The target is a flavin reductase family protein from Chloroflexota.

Target sequence: MSVDAESLKKSMRRWASGVTVVTSSNGQERAGVTASSFTSISVDPPLILLSLQSFTPTLKLIEQTGIFAVSILTANQANLSIQFAGFANLPEGADKFYQVDLKTAVTGAPIITEAASWMDCKLAAVYEAGLSRIVVGEVLETGQGEEIMPLVYLNRTYYDLRKQE

Starting binder sequence: SEMMDEAAEIFRENLEELERRTDDYPERFEEIRALLDSDDYVEIYEGIQRLGRLMPRNGMHSKEALDANLALSGVGY

Structure prediction before any mutation:
């Protein structure tokens, strides 16, 4: 017998995470979504994973193109977390990338230039997990931005990190 | 799923509140309502995303709606 959903949610609210923006492009369309379900799998081979809901346009574009990028947000970028979740005040006709400074590396997937770090990936695998998909990427190129502390999300709230003494 | 159904209900309530605040978007309100009432999760998510853009444009800053939207984006619960 499995645990009820509300109990699981309460427990997960005790788990602190970083915040990422996951992006893809086919050269004509682009998509992006905020995600905190990111982790490293392996350094050799260089693999990462994340979980995305199956109904998101970003996942559909990743499956279509076989490429994506992950941008780890800094503490100064909580606004981008909200924007890529679809909850920002954007001008009429703008997409989620409005006023975001972007670059590309190998795949063509958009990378947030001022991110704490980023990984440009080819799709290695997708697994079903309920309504979610576990997305595995092979990292083709990666980089780091300015040494600004990463954004933290905990218990429905954004936090700044504090170094322990 | 329970999470999607919960989010849809939250956003239906916010649509009603936005309709009380303004009549500037009657056609969009009807389109959003139809999407939120769909039995297709792709359409429900689209309705949530469209409403999520209109809410802050009109000064609506519901934390409950933001949290639900972030949970659907994979940020947390």
């Amino acid at each position: 017998m499995s645990v009820d959903a509300e109990s699981l949610k309460k427990s997960m609210r005790r788990w602190a995470s970083g915040v990422t923006v996951v992006t893809s492009s086919n050269g004509q369309e682009r998509a992006g979504v905020t995600a905190s379900s990111f982790t490293s799998i392996s350094v050799d081979p260089p693999l990462i994973l994340l979980s995305l809901q199956s109904f998101t346009p970003t996942l559909k574009l990743i499956e279509q193109t076989g490429i994506f990028a992950v941008s780890i947000l800094t503490a100064n970028q909580a606004n981008l977390s909200i924007q890529f979740a679809g909850f920002a005040n954007l001008p009429e006709g703008a997409d989620k990338f409005y006023q975001v400074d972007l670059k590309t590396a190998v795949t063509g997937a958009p990378i947030i230039t001022e991110a704490a770090s980023w990984m440009d990936c080819k799709l290695a695998a997708v697994y079903e997990a309920g309504l979610s998909r576990i997305v595995v990427g092979e990292v083709l190129e990666t980089g780091q931005g300015e040494e600004i502390m990463p954004l933290v999300y905990l218990n429905r709230t954004y936090y700044d990190l504090r170094k322990q003494e | 799923s329970e999470m999607m159904d919960e989010a849809a209900e939250i956003f239906r309530e916010n649509l009603e509140e936005l309709e009380r605040r303004t009549d500037d978007y009657p056609e969009r309100f009807e389109e959003i309502r139809a999407l939120l009432d769909s039995d297709d999760y792709v359409e429900i998510y689209e309705g949530i995303q469209r409403l999520g853009r209109l809410m802050p444009r009109n000064g609506m800053h519901s934390k409950e709606a933001l949290d639900a939207n972030l949970a659907l984006s994979g940020v947390g619960y």

All structures and outcomes here are computed, not measured by experiment.

In round 1, replacing the binder's glutamine 49 with isoleucine is worth a look, because it impairs predicted binding. From helix 3, Gln49 hydrogen bonds to the target's Lys96 and the backbone of its Ala85. Isoleucine only grazes target Ala85 and Gly86, and binder Tyr41 loses contact with target Phe55. A hydrocarbon side chain cannot make those hydrogen bonds, which probably explains the loss. The starting design remains the parent.

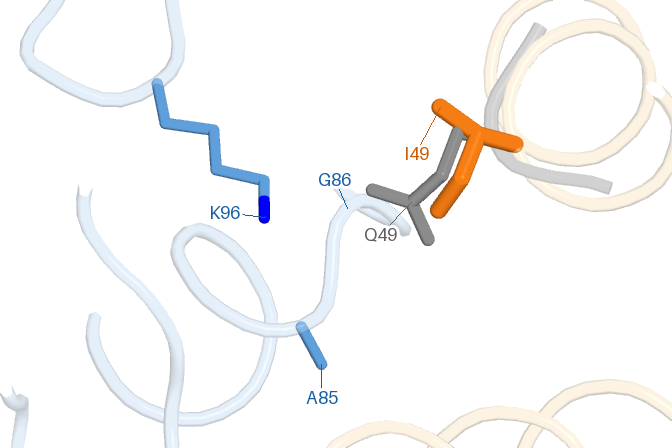
Glutamine 49 to isoleucine, with the old side chain gray, the new one orange, and target Ala85, Gly86 and Lys96 blue. Each close-up shows one of several predicted models, with close polar atoms joined by dashes; the text goes by what most predictions agree on, which may be fewer bonds.

Round 2 changes lysine 63 to glutamate and valine 75 to leucine, and the design ends up a weaker predicted binder. In helix 4, Lys63 hydrogen bonds to the backbone of target Arg156, whereas glutamate finds no lasting partner. In the binder's tail, Leu75 still lies against target Thr34 and Tyr153 and reaches Val19, but loses a backbone hydrogen bond to Ser36. Either replacement could be responsible, and neither is kept.

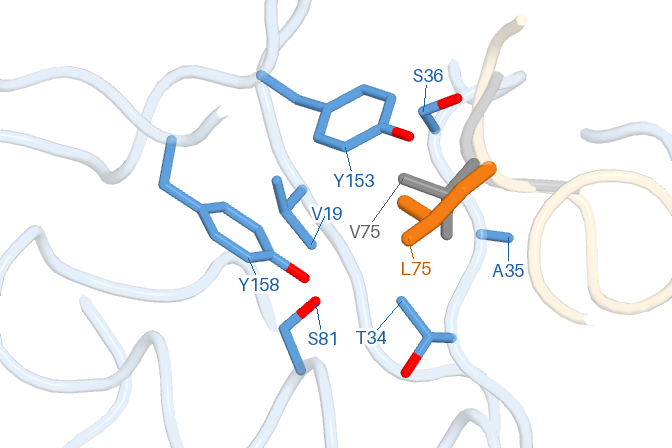
Valine 75 to leucine, with target residues including Val19, Thr34, Ser36 and Tyr153.

Upon changing serine 73 to methionine in round 3, the complex is predicted to form about as readily. This helix 4 position keeps touching target Ala85 and now reaches Val33. The backbone of binder Leu72 gains a hydrogen bond to target Gln53, but binder Leu70 leaves Ala85. Gains and losses may cancel, and the parent stands.

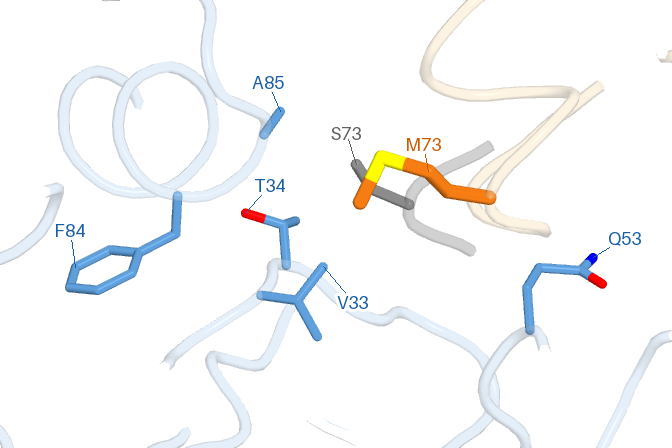
Serine 73 to methionine, with target residues including Val33, Gln53 and Ala85.

Round 4, leucine 66 to serine, deserves attention because it impairs modelled binding. Leu66, in helix 4, nestles against the target's hydrophobic Ile82 and Phe87. Serine retains only Phe87, and binder Leu70 loses target Tyr153. A small polar side chain probably covers this greasy patch poorly, so leucine stays.

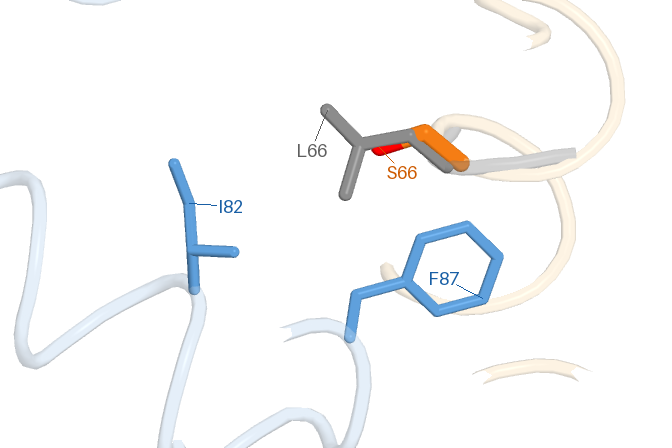
Leucine 66 to serine, beside target Ile82 and Phe87.

Change arginine 28 to tryptophan and tyrosine 77 to leucine in round 5, and predicted binding ends up weaker. Helix 2 loses the salt bridge from Arg28 to target Glu92. The binder's terminal Tyr77 rests against target Lys9 and Met12, its backbone hydrogen bonding to Arg13 and Arg156, while leucine merely brushes this site. Among other shifts, binder Asp67 gains a salt bridge to Arg156 and binder Arg57 loses its bridge to Glu92. The two replacements' effects cannot be separated, and both are dropped.

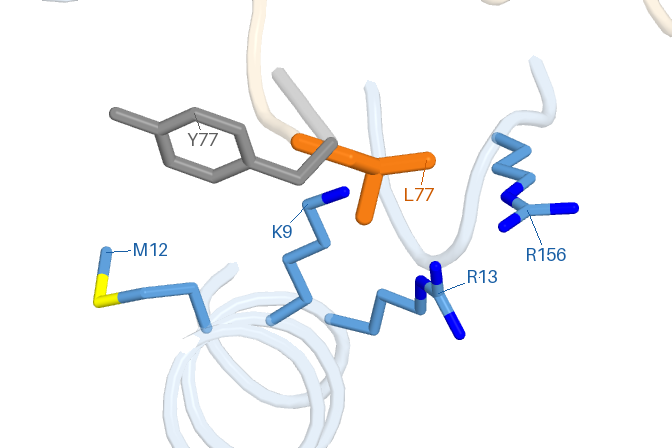
Tyrosine 77 to leucine, with target Lys9, Met12, Arg13 and Arg156.

Upon changing phenylalanine 11 to tyrosine and arginine 28 to phenylalanine in round 6, the complex is predicted to form far less readily. In the parent, Phe11 of helix 1 meets target Phe87, and Arg28 pairs with target Glu92. Burying a hydroxyl or exposing an aromatic ring might be costly, but the variant cannot be placed reliably on the target, so its contacts offer no explanation. The parent is retained.

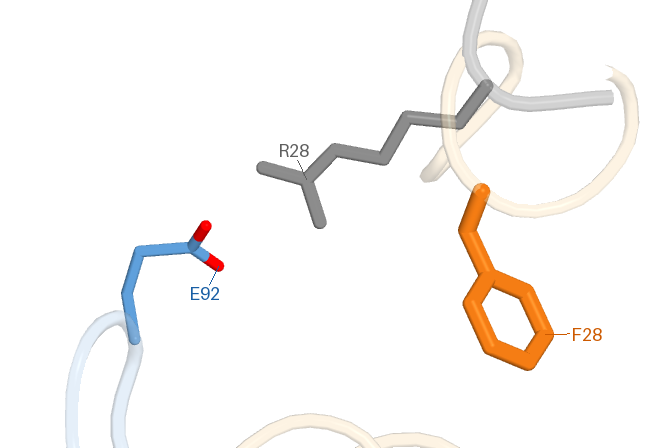
Arginine 28 to phenylalanine near target Glu92, with the variant superimposed on the parent's pose.

Round 7, methionine 4 to glutamine with arginine 57 to lysine, merits a look because it impairs computed binding. Gln4 in helix 1 touches target Phe55 as methionine does. Lys57 in helix 3 preserves the hydrogen bond to the backbone of target Leu90 but not the salt bridge to Glu92, perhaps because lysine has less reach. Binder Ala65 also loses target Phe87. Neither replacement is tested alone, and neither is carried forward.

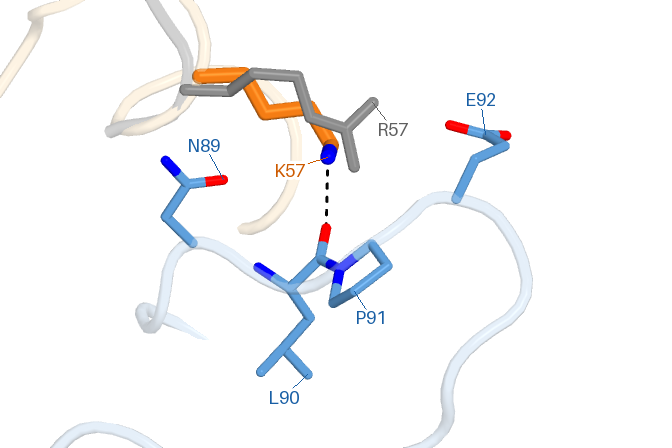
Arginine 57 to lysine, with target Asn89, Leu90, Pro91 and Glu92.

Change aspartate 67 to phenylalanine and tyrosine 77 to tryptophan in round 8, and the result is a weaker predicted binder. Phe67 in helix 4 leans on target Arg156 as aspartate does, but offers no complementary charge. Trp77 preserves the backbone hydrogen bonds yet loses target Met12, and binder Lys63 releases the Arg156 backbone. Any of these losses could matter, and the parent stays.

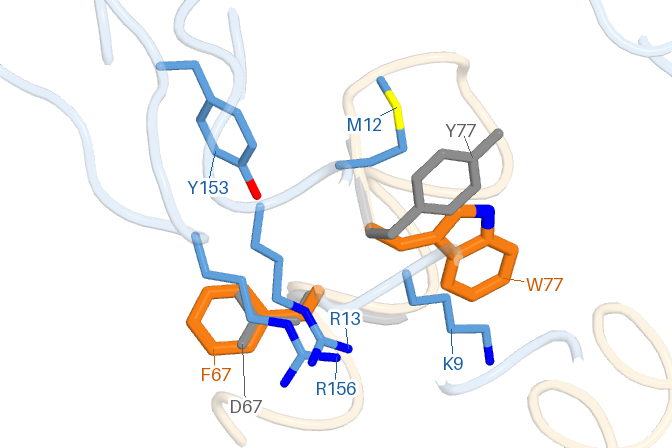
Aspartate 67 to phenylalanine and tyrosine 77 to tryptophan, with target Lys9, Met12, Arg13, Tyr153 and Arg156.

Upon changing asparagine 69 to alanine in round 9, the complex is predicted to form more readily. This helix 4 position trades a hydrogen bond to the backbone of target Ala85 for nonpolar contact with Phe87, while binder Val75 loses its backbone bond to target Ser36. Alanine favors helices and is cheaper to remove from water than an amide, which may outweigh the lost bonds. This variant becomes the parent.

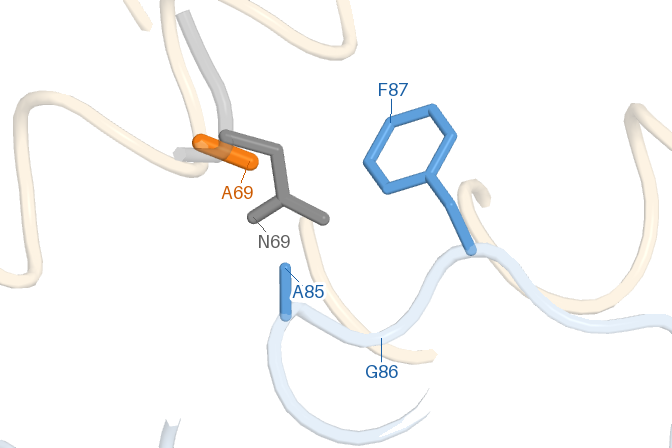
Asparagine 69 to alanine, beside target Ala85, Gly86 and Phe87.

Round 10, glutamine 49 to tyrosine, is worth examining because it impairs predicted binding. The ring lies against target Gly86 and Lys96, but glutamine's hydrogen bonds to Ala85 and Lys96 disappear. Isoleucine forfeits the same bonds, suggesting that this site rewards a well-placed amide over bulk. Gln49 stays.

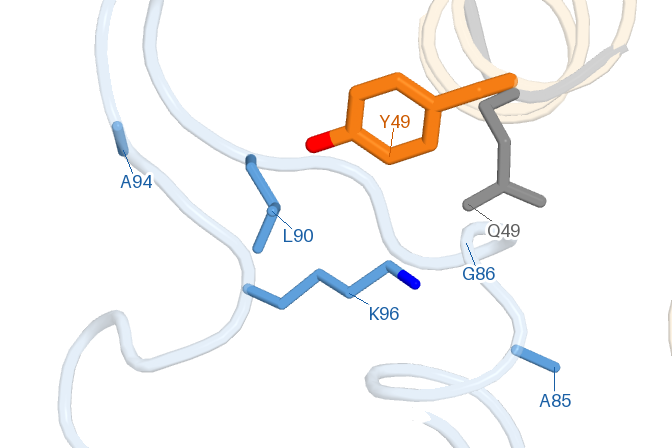
Glutamine 49 to tyrosine, with target residues including Ala85, Gly86 and Lys96.

Change arginine 53 to glutamine in round 11, and the design is expected to bind much like the parent. From helix 3, Arg53 lies along target Leu90 and hydrogen bonds to the backbone at Gly86, Pro91 and Ala94. Glutamine only skims that loop, so the contacts do not explain why so little changes. The parent keeps arginine.

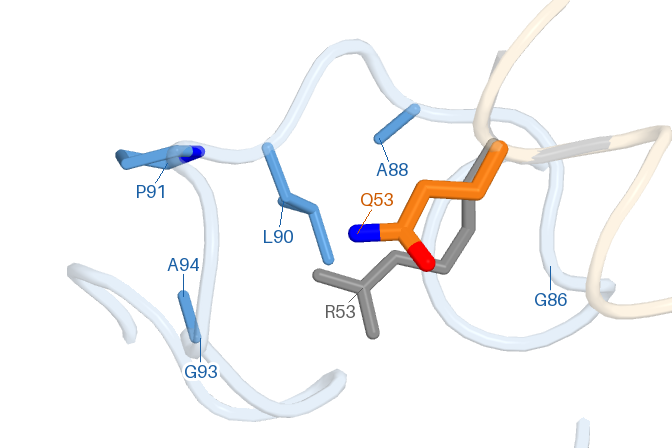
Arginine 53 to glutamine, with target residues including Gly86, Leu90, Pro91 and Ala94.

Upon changing leucine 72 to valine in round 12, the modelled complex forms more readily. Both side chains, in helix 4, make only glancing contact with target Gln53 and Phe55, so the benefit is probably indirect. The neighboring Ser73 moves its hydrogen bond from the backbone of target Thr34 to that of Ala85 and settles against it, although binder Ala69 loses target Phe87. Val72 joins Ala69 in the parent.

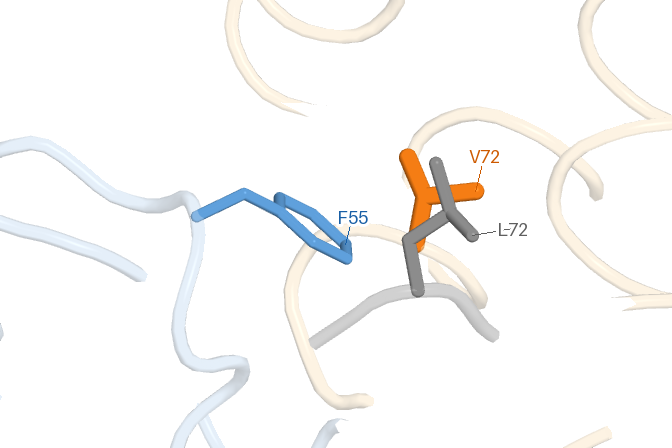
Leucine 72 to valine, beside target Phe55.

Round 13, tyrosine 41 to lysine with leucine 66 to isoleucine, deserves a look because it greatly impairs predicted binding. Lys41 in helix 3 still touches target Phe55 and Leu131, but brings a charge to a hydrophobic surface that a ring had covered. Ile66, branched nearer the backbone, keeps target Phe87 and loses Ile82. Both replacements plausibly contribute, and both are discarded.

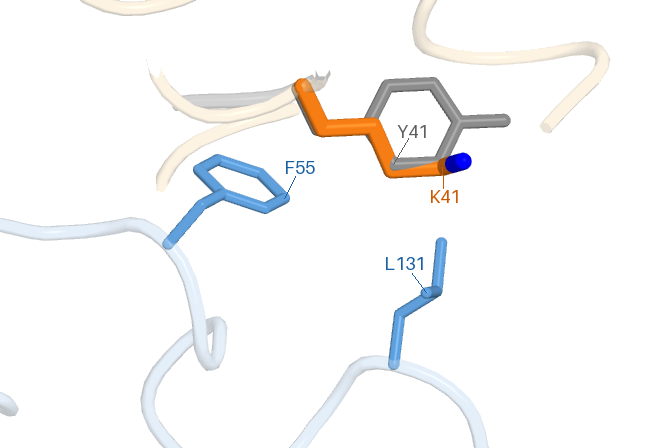
Tyrosine 41 to lysine, beside target Phe55 and Leu131.

Change arginine 28 to glutamine and alanine 71 to arginine in round 14, and the design ends up a stronger predicted binder. Gln28 gives up the salt bridge and scarcely reaches target Glu92. In helix 4, where Ala71 has no steady partner, Arg71 puts a positive charge near the target's positive Arg156. In the tail, Val75 regains contact with target Ser36 while Gly76 loses a backbone hydrogen bond to it. These contacts do not account for the gain, and neither replacement can be credited alone. Both enter the parent.

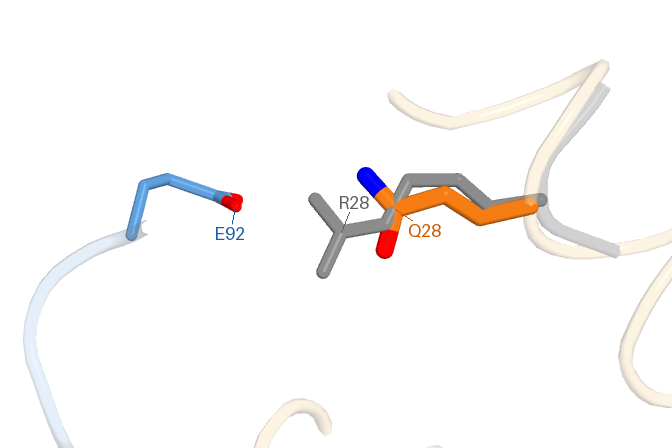
Arginine 28 to glutamine, near target Glu92.

Upon changing valine 75 to alanine in round 15, the complex is predicted to form less readily. Valine fits against target Thr34, Ala35, Ser36 and Tyr153. Alanine gains a backbone hydrogen bond to Ser36 but no longer reaches Tyr153. Binder Ser73 also loses target Ala85, and binder Gly74 loses its bond to the Ser36 backbone. Valine's bulk seems to seat this whole stretch, and it is retained.

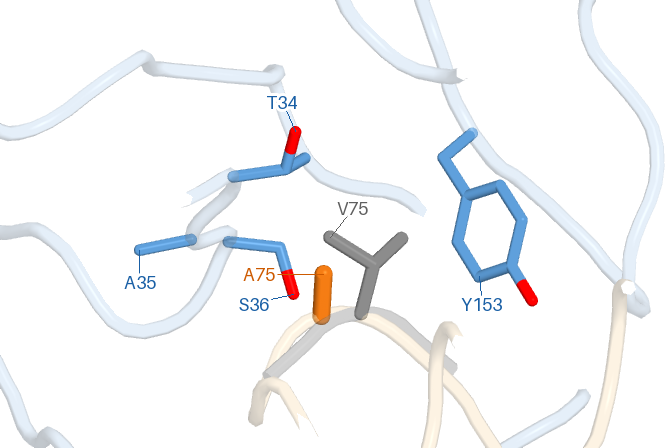
Valine 75 to alanine, with target Thr34, Ala35, Ser36 and Tyr153.

Round 16, leucine 66 to valine with tyrosine 77 to methionine, is worth noting because it impairs computed binding. Val66 still touches target Ile82 and Phe87. Met77 still meets target Lys9 and Met12, but loses the backbone hydrogen bond to Arg13. That loss, or a looser fit at either position, may be responsible. Neither replacement is kept.

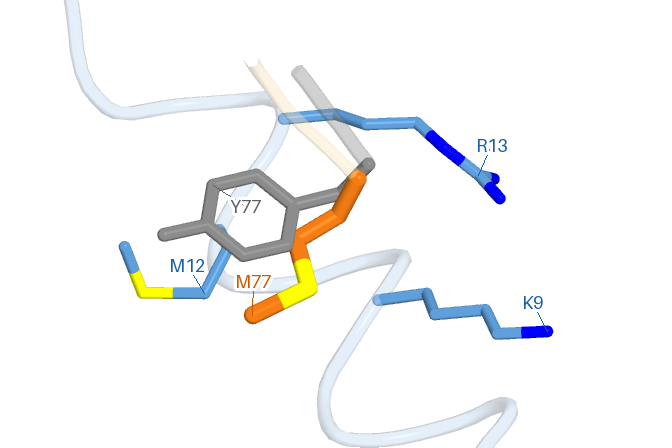
Tyrosine 77 to methionine, with target Lys9, Met12 and Arg13.

The best design is therefore the parent from round 14, predicted to bind far better than the starting design and with a confidently modelled interface. It carries arginine 28 to glutamine, asparagine 69 to alanine, alanine 71 to arginine and leucine 72 to valine.

Final binder sequence: SEMMDEAAEIFRENLEELERRTDDYPEQFEEIRALLDSDDYVEIYEGIQRLGRLMPRNGMHSKEALDAALRVSGVGY

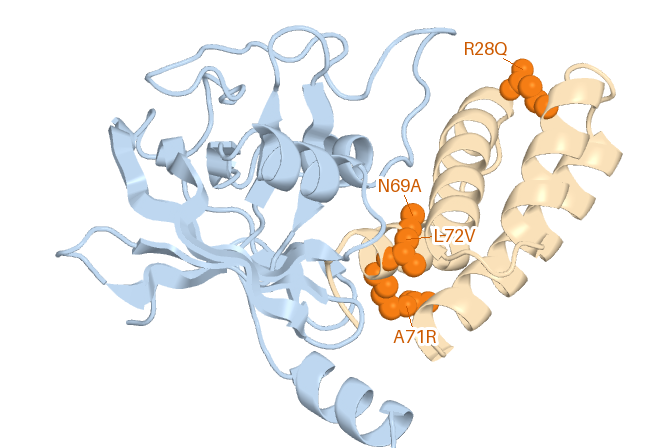
The final complex, with the target pale blue, the binder pale orange, and side chains that differ from the start as orange spheres.

For this target, the predictions favor nonpolar cover on two patches: binder Leu66, with Phe11 and Met55, around target Ile82 and Phe87, and binder Tyr41, with Met4, Val42 and Tyr45, around target Phe55. They also favor a hydrogen-bonding amide at binder position 49 and a medium-sized hydrophobic side chain, valine, at 75. Single replacements support the choices at 49, 66 and 75. The case for aromatic Tyr41 and Tyr77, and for charged Arg57, Lys63 and Asp67, rests on paired replacements and is less certain.

The predicted gains come from around these anchors: small Ala69, Val72, and Gln28 together with Arg71. Positions 53 and 73 tolerate the replacements tried, and the Arg28 salt bridge is dispensable in at least one combination. The predictions argue against shrinking the hydrophobic anchors, trading Gln49's hydrogen bonds for bulk and, more tentatively, placing a charge against target Phe55 and Leu131.